Biochemist: How does a small protein grip a surface that mixes an exposed strand edge, charged side chains and greasy patches? That is the problem posed by this Bacteroidota acyl-CoA thioesterase, and our starting point is an 83-residue minibinder.

Target: MNYDTFTLNITVNSTHIDDMQHVNNVVYLQWVQEVALAHWNTVNEDIRKKYNWVALRHEIDYKSQGFVGDELIAQTWVHSFEGVKSIRMVQIIRTTDNKLLAEARSTWCLLNAANNRPTKVPDEIRNSIHAEV

Starting binder: MRRRRIRVRIEPFSLEQVEELMEELRDREGDYVEVDLRLVIDGKGEYEGRFRMPRDINSPEEVQEFVLREAARFYEEVERRLR

Structural biologist: The binder lays a strand along that edge and sets two helices against the neighboring surface. Every structure and binding effect here is inferred by computation, not observed. Each step mutates the parent, the best design so far.

Biochemist: Binder loop residue F13 rests on target V54. Is F13A predicted to impair binding?

Structural biologist: Yes, severely, and no reliable pose emerges. Alanine probably leaves too little to cover the valine.

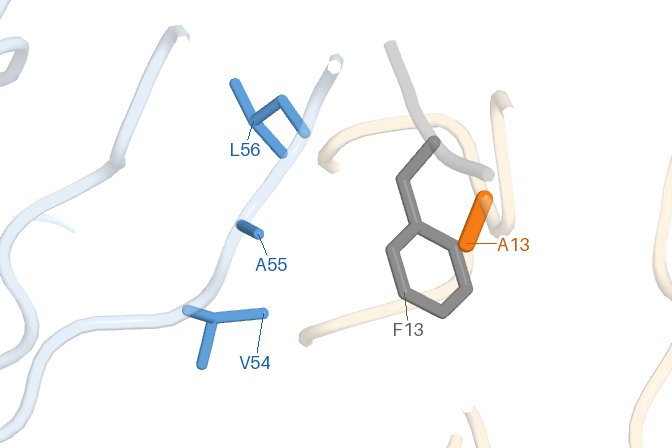
F13A near target V54, A55 and L56, with the old side chain gray, the new one orange and target residues blue. These views use one predicted model apiece and draw its polar contacts as dashes; some don't hold up in repeat predictions, and the text doesn't count them.

Biochemist: R9, on the binder's strand, lies against target R57 and forms a salt bridge with target E59. Does R9E outperform the parent in predicted binding?

Structural biologist: No, it underperforms, and its placement is uncertain. Facing E59 with another acid may cost more than escaping R57's repulsion gains.

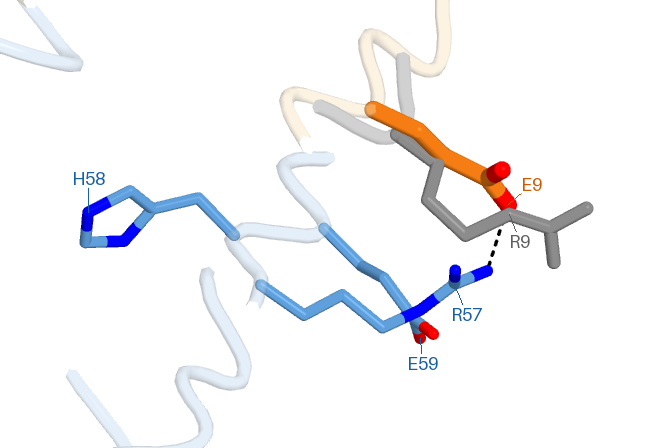
R9E near target R57, H58 and E59.

Biochemist: Binder loop residue R4 only grazes target Y62. Is the target expected to be bound less tightly after R4Q?

Structural biologist: No, about equally tightly. Glutamine makes a backbone hydrogen bond with target K63 and touches Q65, to no evident benefit, so R4 stays.

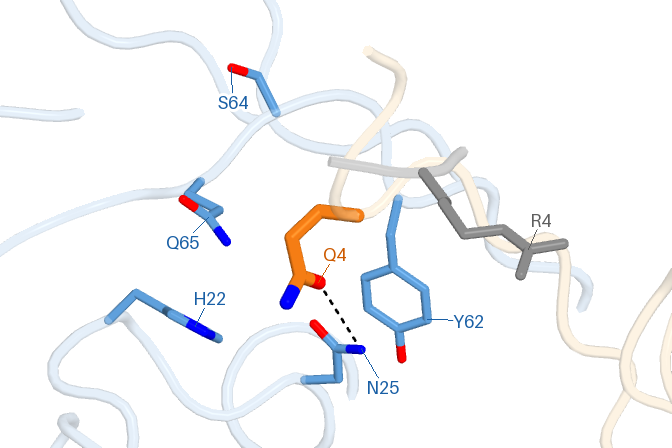
R4Q near target Y62, S64 and Q65.

Biochemist: L15, in the binder's first helix, nestles against target V84, C109 and P118. Does L15F impair modelled binding?

Structural biologist: Yes, badly, leaving no dependable pose. The rigid ring is probably too large for that niche.

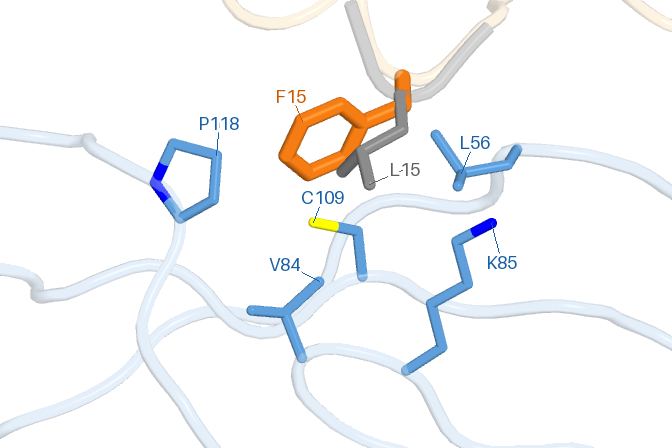
L15F near target V84, C109 and P118.

Biochemist: Back to binder R9, beside target R57 and E59. Is R9Y predicted to outperform the parent?

Structural biologist: No, it falls far short, without a convincing pose. Like glutamate, tyrosine cannot pair with E59, which suggests that arginine's charge and flexible reach suit this spot.

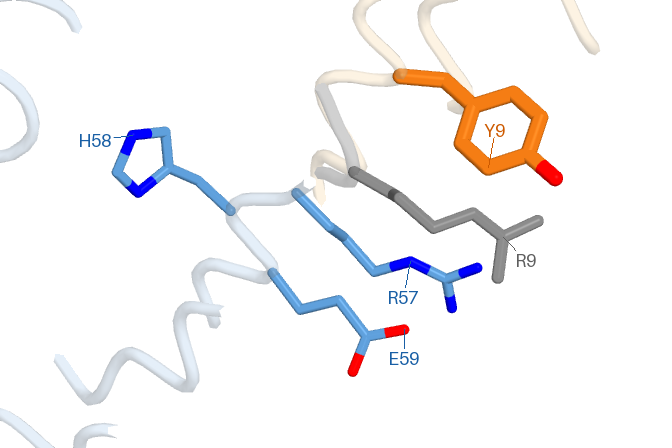
R9Y laid onto the parent's pose, near target R57, H58 and E59.

Biochemist: Y75, in the binder's second helix, touches and hydrogen-bonds to target N25. Will modelled binding be looser after Y75N?

Structural biologist: Yes, much looser, and the pose is unresolved. Asparagine can hydrogen-bond, but presumably cannot replace the ring's reach and surface.

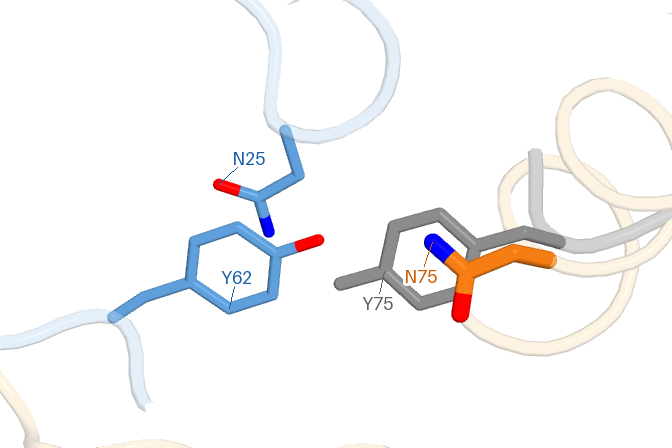
Y75N near target N25 and Y62.

Biochemist: L68, on that same helix, contacts target L29 and Q33. Is L68F expected to impair binding?

Structural biologist: No, it improves predicted binding and becomes the parent. The ring keeps both contacts and reaches target Q30, probably covering the target's helix more fully. Binder Q64 and Y75 gain hydrogen bonds to target Q33 and Y62, respectively, although binder E19 loses its salt bridge to target R117.

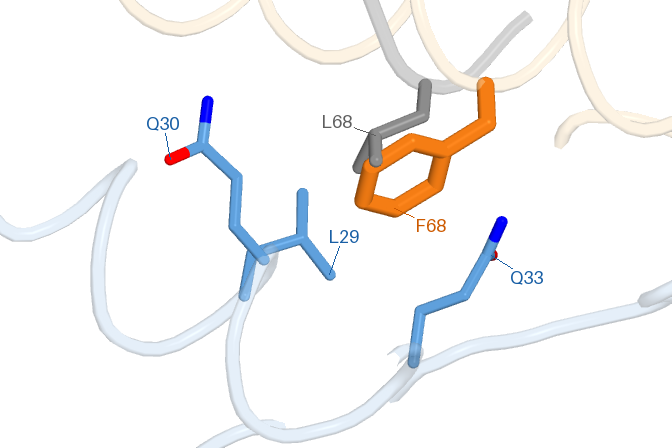
L68F near target L29, Q30 and Q33.

Biochemist: Binder E76, further along, hydrogen-bonds to target N24 and leans on V26. Does E76D outperform the new parent in the predictions?

Structural biologist: No, it underperforms. Aspartate keeps both interactions, so the contacts do not explain the decline.

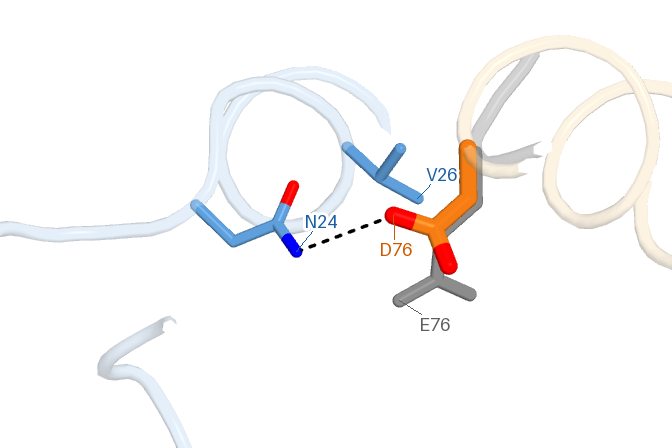
E76D near target N24 and V26.

Biochemist: I6, on the binder's strand, meets target Y62 through both a backbone hydrogen bond and its side chain. Is a weaker hold predicted after I6G?

Structural biologist: Yes, a weaker one. The backbone bond survives, but the packing goes. Glycine may also make the strand floppier.

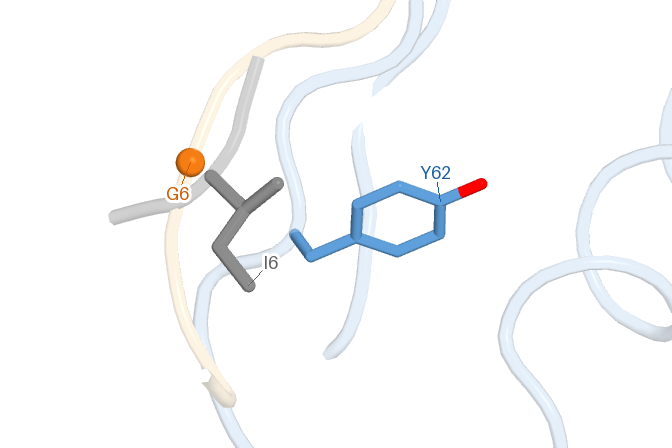
I6G near target Y62.

Biochemist: E79, late in the binder's second helix, touches and hydrogen-bonds to target N25. Does E79V impair computed binding?

Structural biologist: Yes, it does. Valine makes no lasting target contact, and binder Y75 shifts from target Y62 to hydrogen-bond with N25. A long polar side chain seems better suited here.

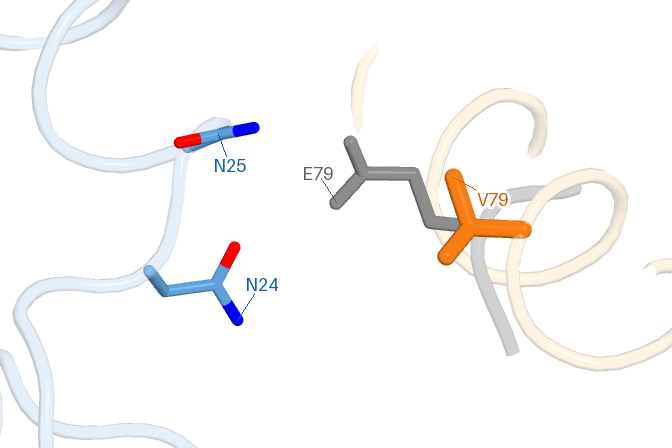
E79V near target N24 and N25.

Biochemist: A72, in the same helix, scarcely reaches target V26. Is A72L predicted to outperform the parent?

Structural biologist: Yes, it outperforms and is carried forward. Leucine settles against target V26, L29 and Q30, apparently filling space that alanine leaves empty. Its binder neighbors also gain contacts, F68 with target H58 and Y75 with target L29.

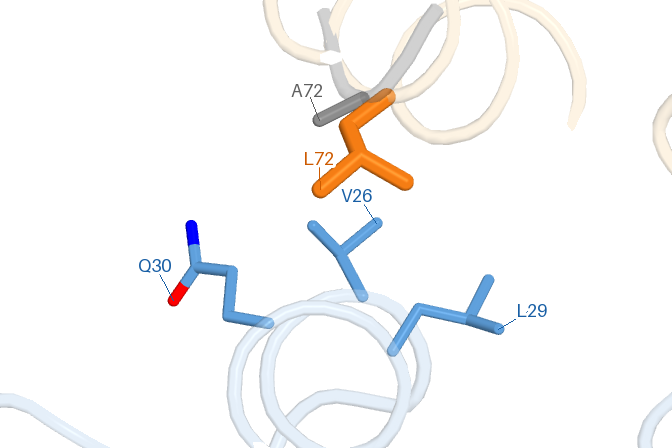
A72L near target V26, L29 and Q30.

Biochemist: Binder Y75 now lies against target N25, V26, L29 and Y62, hydrogen-bonding to the last. Does the modelled grip loosen with Y75F?

Structural biologist: No, it is about as tight. Phenylalanine retains the packing without the hydrogen bond. Given Y75N, the ring appears to matter more than the hydroxyl. The parent keeps its tyrosine.

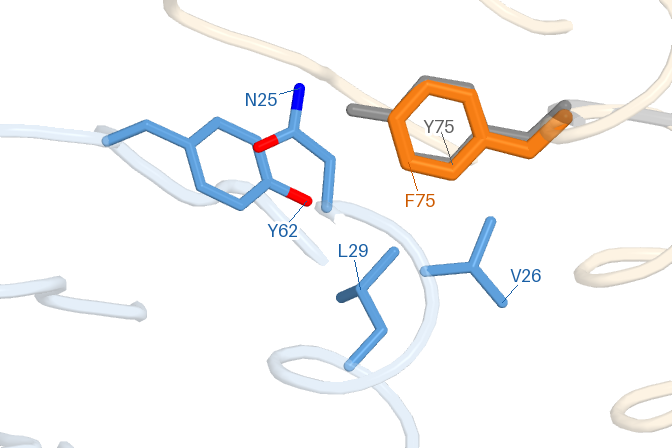
Y75F near target N25, V26, L29 and Y62.

Biochemist: Q64, in the binder's second helix, hydrogen-bonds to target Q33 and the backbone of A55, and touches V54 and W108. Is Q64Y predicted to impair binding?

Structural biologist: Yes, greatly. Tyrosine contacts target V54 and L111 but loses the hydrogen bonds, while binder P60 parts from target N52 and L111, and binder F68 from target L29. The bulky ring probably displaces the helix.

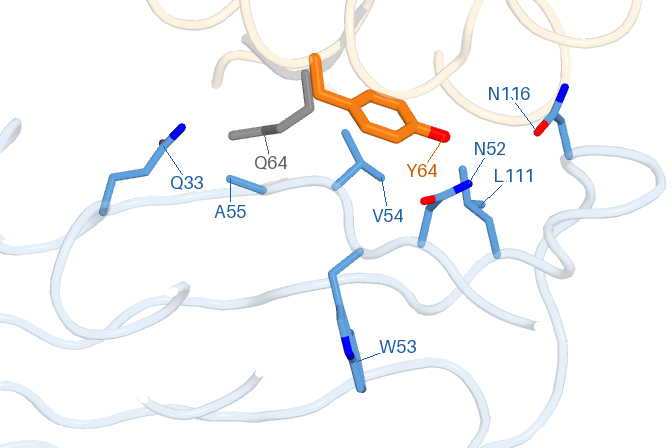
Q64Y near target Q33, V54, A55 and L111.

Biochemist: I10, on the binder's strand, shares a backbone hydrogen bond with target H58. Should we expect I10L to outperform the parent?

Structural biologist: No, they perform alike in the predictions, so I10 remains. The bond persists, as one would expect of a main-chain interaction.

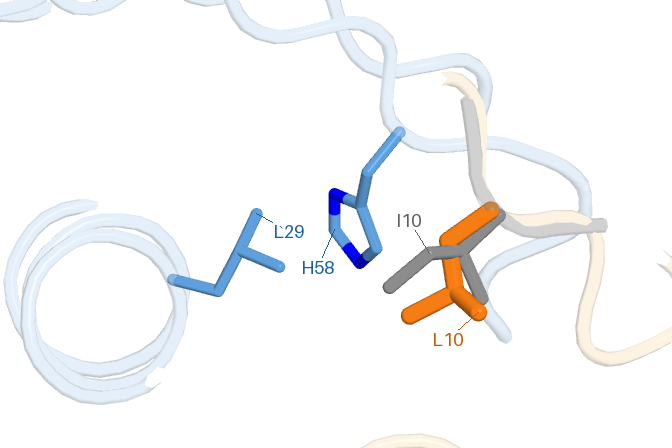
I10L near target L29 and H58.

Biochemist: Next on that strand, binder E11 lies along target R57 and forms a salt bridge with it. Is the target predicted to be bound less tightly after E11D?

Structural biologist: Yes, far less tightly. Yet aspartate keeps both the bridge and the packing. Its shorter reach might strain the pairing, but the contacts show no cause.

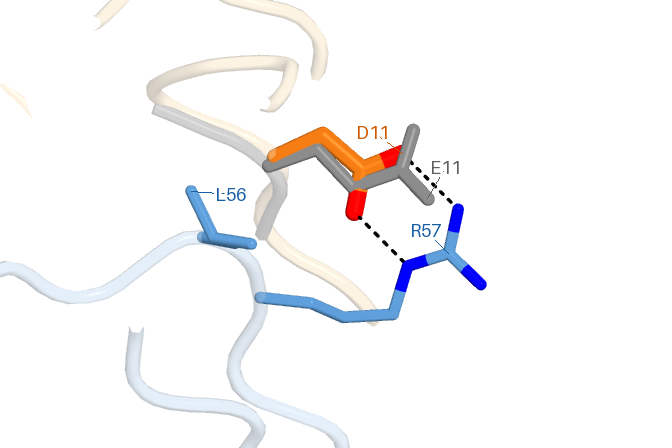
E11D near target L56 and R57.

Biochemist: P12, in the loop after the binder's strand, just brushes target A55, L56 and R57. Does P12L impair modelled binding?

Structural biologist: No, it improves it, giving a new parent. Leucine packs against target A55 and L56, and both it and binder F13 form backbone hydrogen bonds with L56. Proline lacks an amide hydrogen and restricts the backbone, so replacing it probably lets the strand pairing extend.

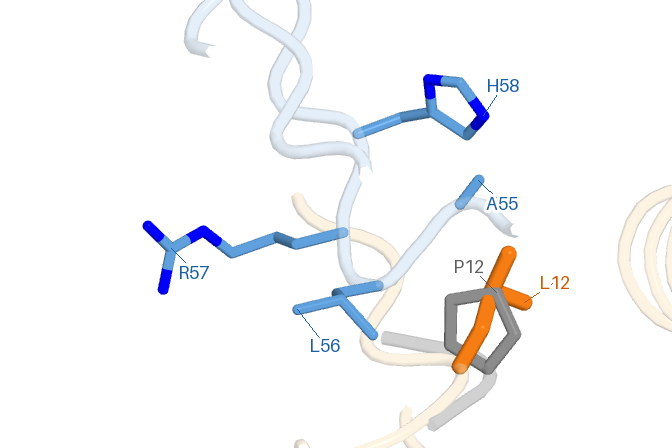
P12L near target A55, L56, R57 and H58.

Biochemist: Binder I10 still has its backbone bond to target H58. Is I10F computed to outperform this parent?

Structural biologist: No, they perform alike, and I10 stays. The ring keeps that bond and adds packing with target L29 and H58, but binder Y75, E76 and E79 lose their hydrogen bonds to target Y62, N24 and N25, respectively. Gains and losses may cancel.

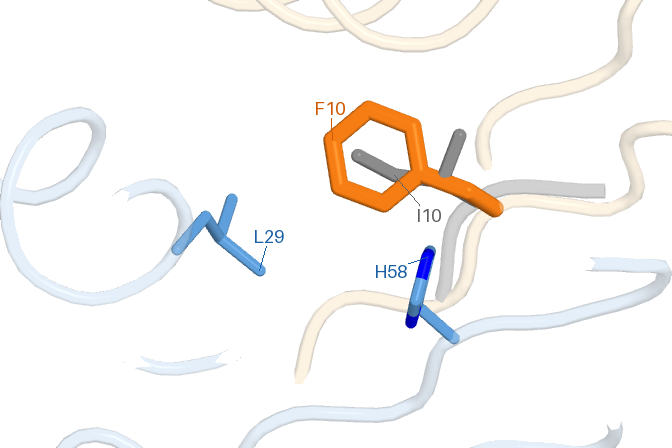
I10F near target L29 and H58.

Biochemist: Binder Q64 now touches target W108 and hydrogen-bonds to Q33 and the A55 backbone. Will predicted binding be weaker after Q64N?

Structural biologist: No, about the same, so it is not adopted. Asparagine keeps only the bond to A55. Since tyrosine loses that bond, a compact amide able to reach the target's backbone may be what counts.

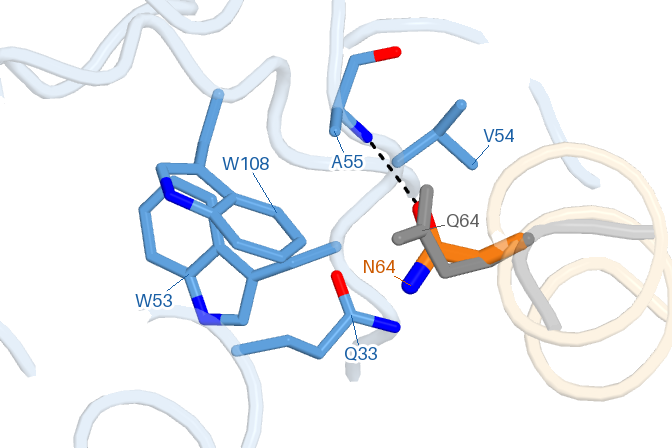
Q64N near target Q33, A55 and W108.

Biochemist: M22, in the binder's first helix, rests on target N116. Is M22K expected to impair binding?

Structural biologist: Yes, sharply. Lysine trades that packing for a hydrogen bond to the backbone of target N115, and binder Q64 loses touch with target W108. The new bond may not repay the cost of partly burying a charge.

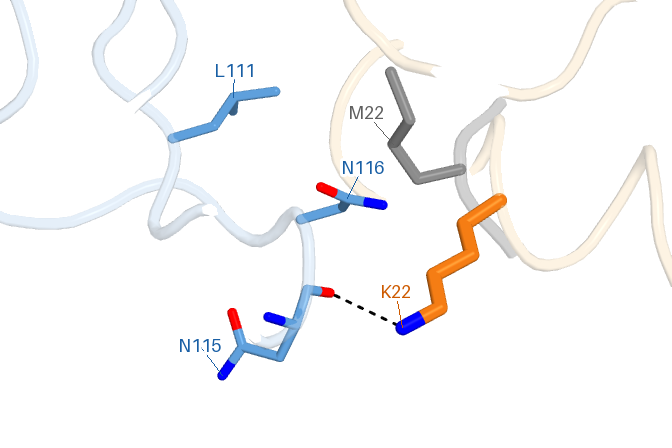
M22K near target L111, N115 and N116.

Biochemist: Which design comes out best overall?

Structural biologist: The one carrying P12L/L68F/A72L. It is predicted to bind far better than the starting design, and its modelled interface is well defined.

Final binder: MRRRRIRVRIELFSLEQVEELMEELRDREGDYVEVDLRLVIDGKGEYEGRFRMPRDINSPEEVQEFVFREALRFYEEVERRLR

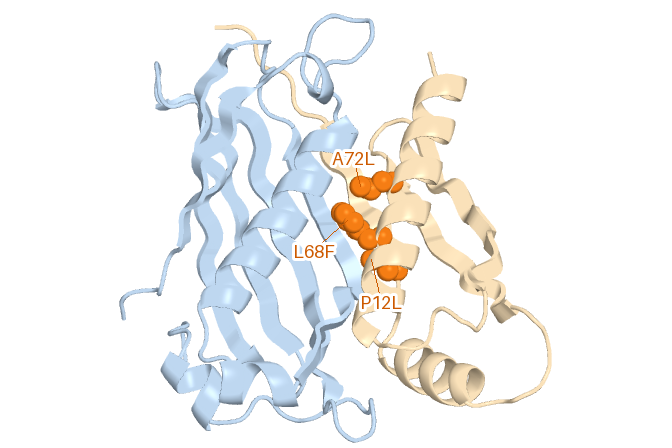
The final complex, with the target pale blue, the binder pale orange and side chains that differ from the start as orange spheres.

Biochemist: So what does this target want from a binder?

Structural biologist: The predictions favor a strand paired with the target's edge from Y62 to L56, with leucine rather than proline at binder position 12. Along that strand they favor I6 against target Y62, R9 beside target E59 and the full-length glutamate E11 against target R57. Binder position 10 accepts isoleucine, leucine or phenylalanine, and position 4 accepts arginine or glutamine.

They also favor hydrophobic side chains sized to their sites. Binder F68, L72 and an aromatic ring at 75 cover the target's helix around V26 and L29. Binder F13 covers target V54, L15 fits beside target V84 and C109, and M22 lies on target N116. The preferred polar anchors are an amide at binder position 64 for the target's A55 backbone, and glutamates at 76 and 79 for target N24 and N25.

On the binder, the predictions argue against aromatic bulk at 9, 15 or 64, an acid at 9, lysine at 22, valine at 79, shortened acids at 11 or 76, and cutting back the side chains at 6, 13 or 75.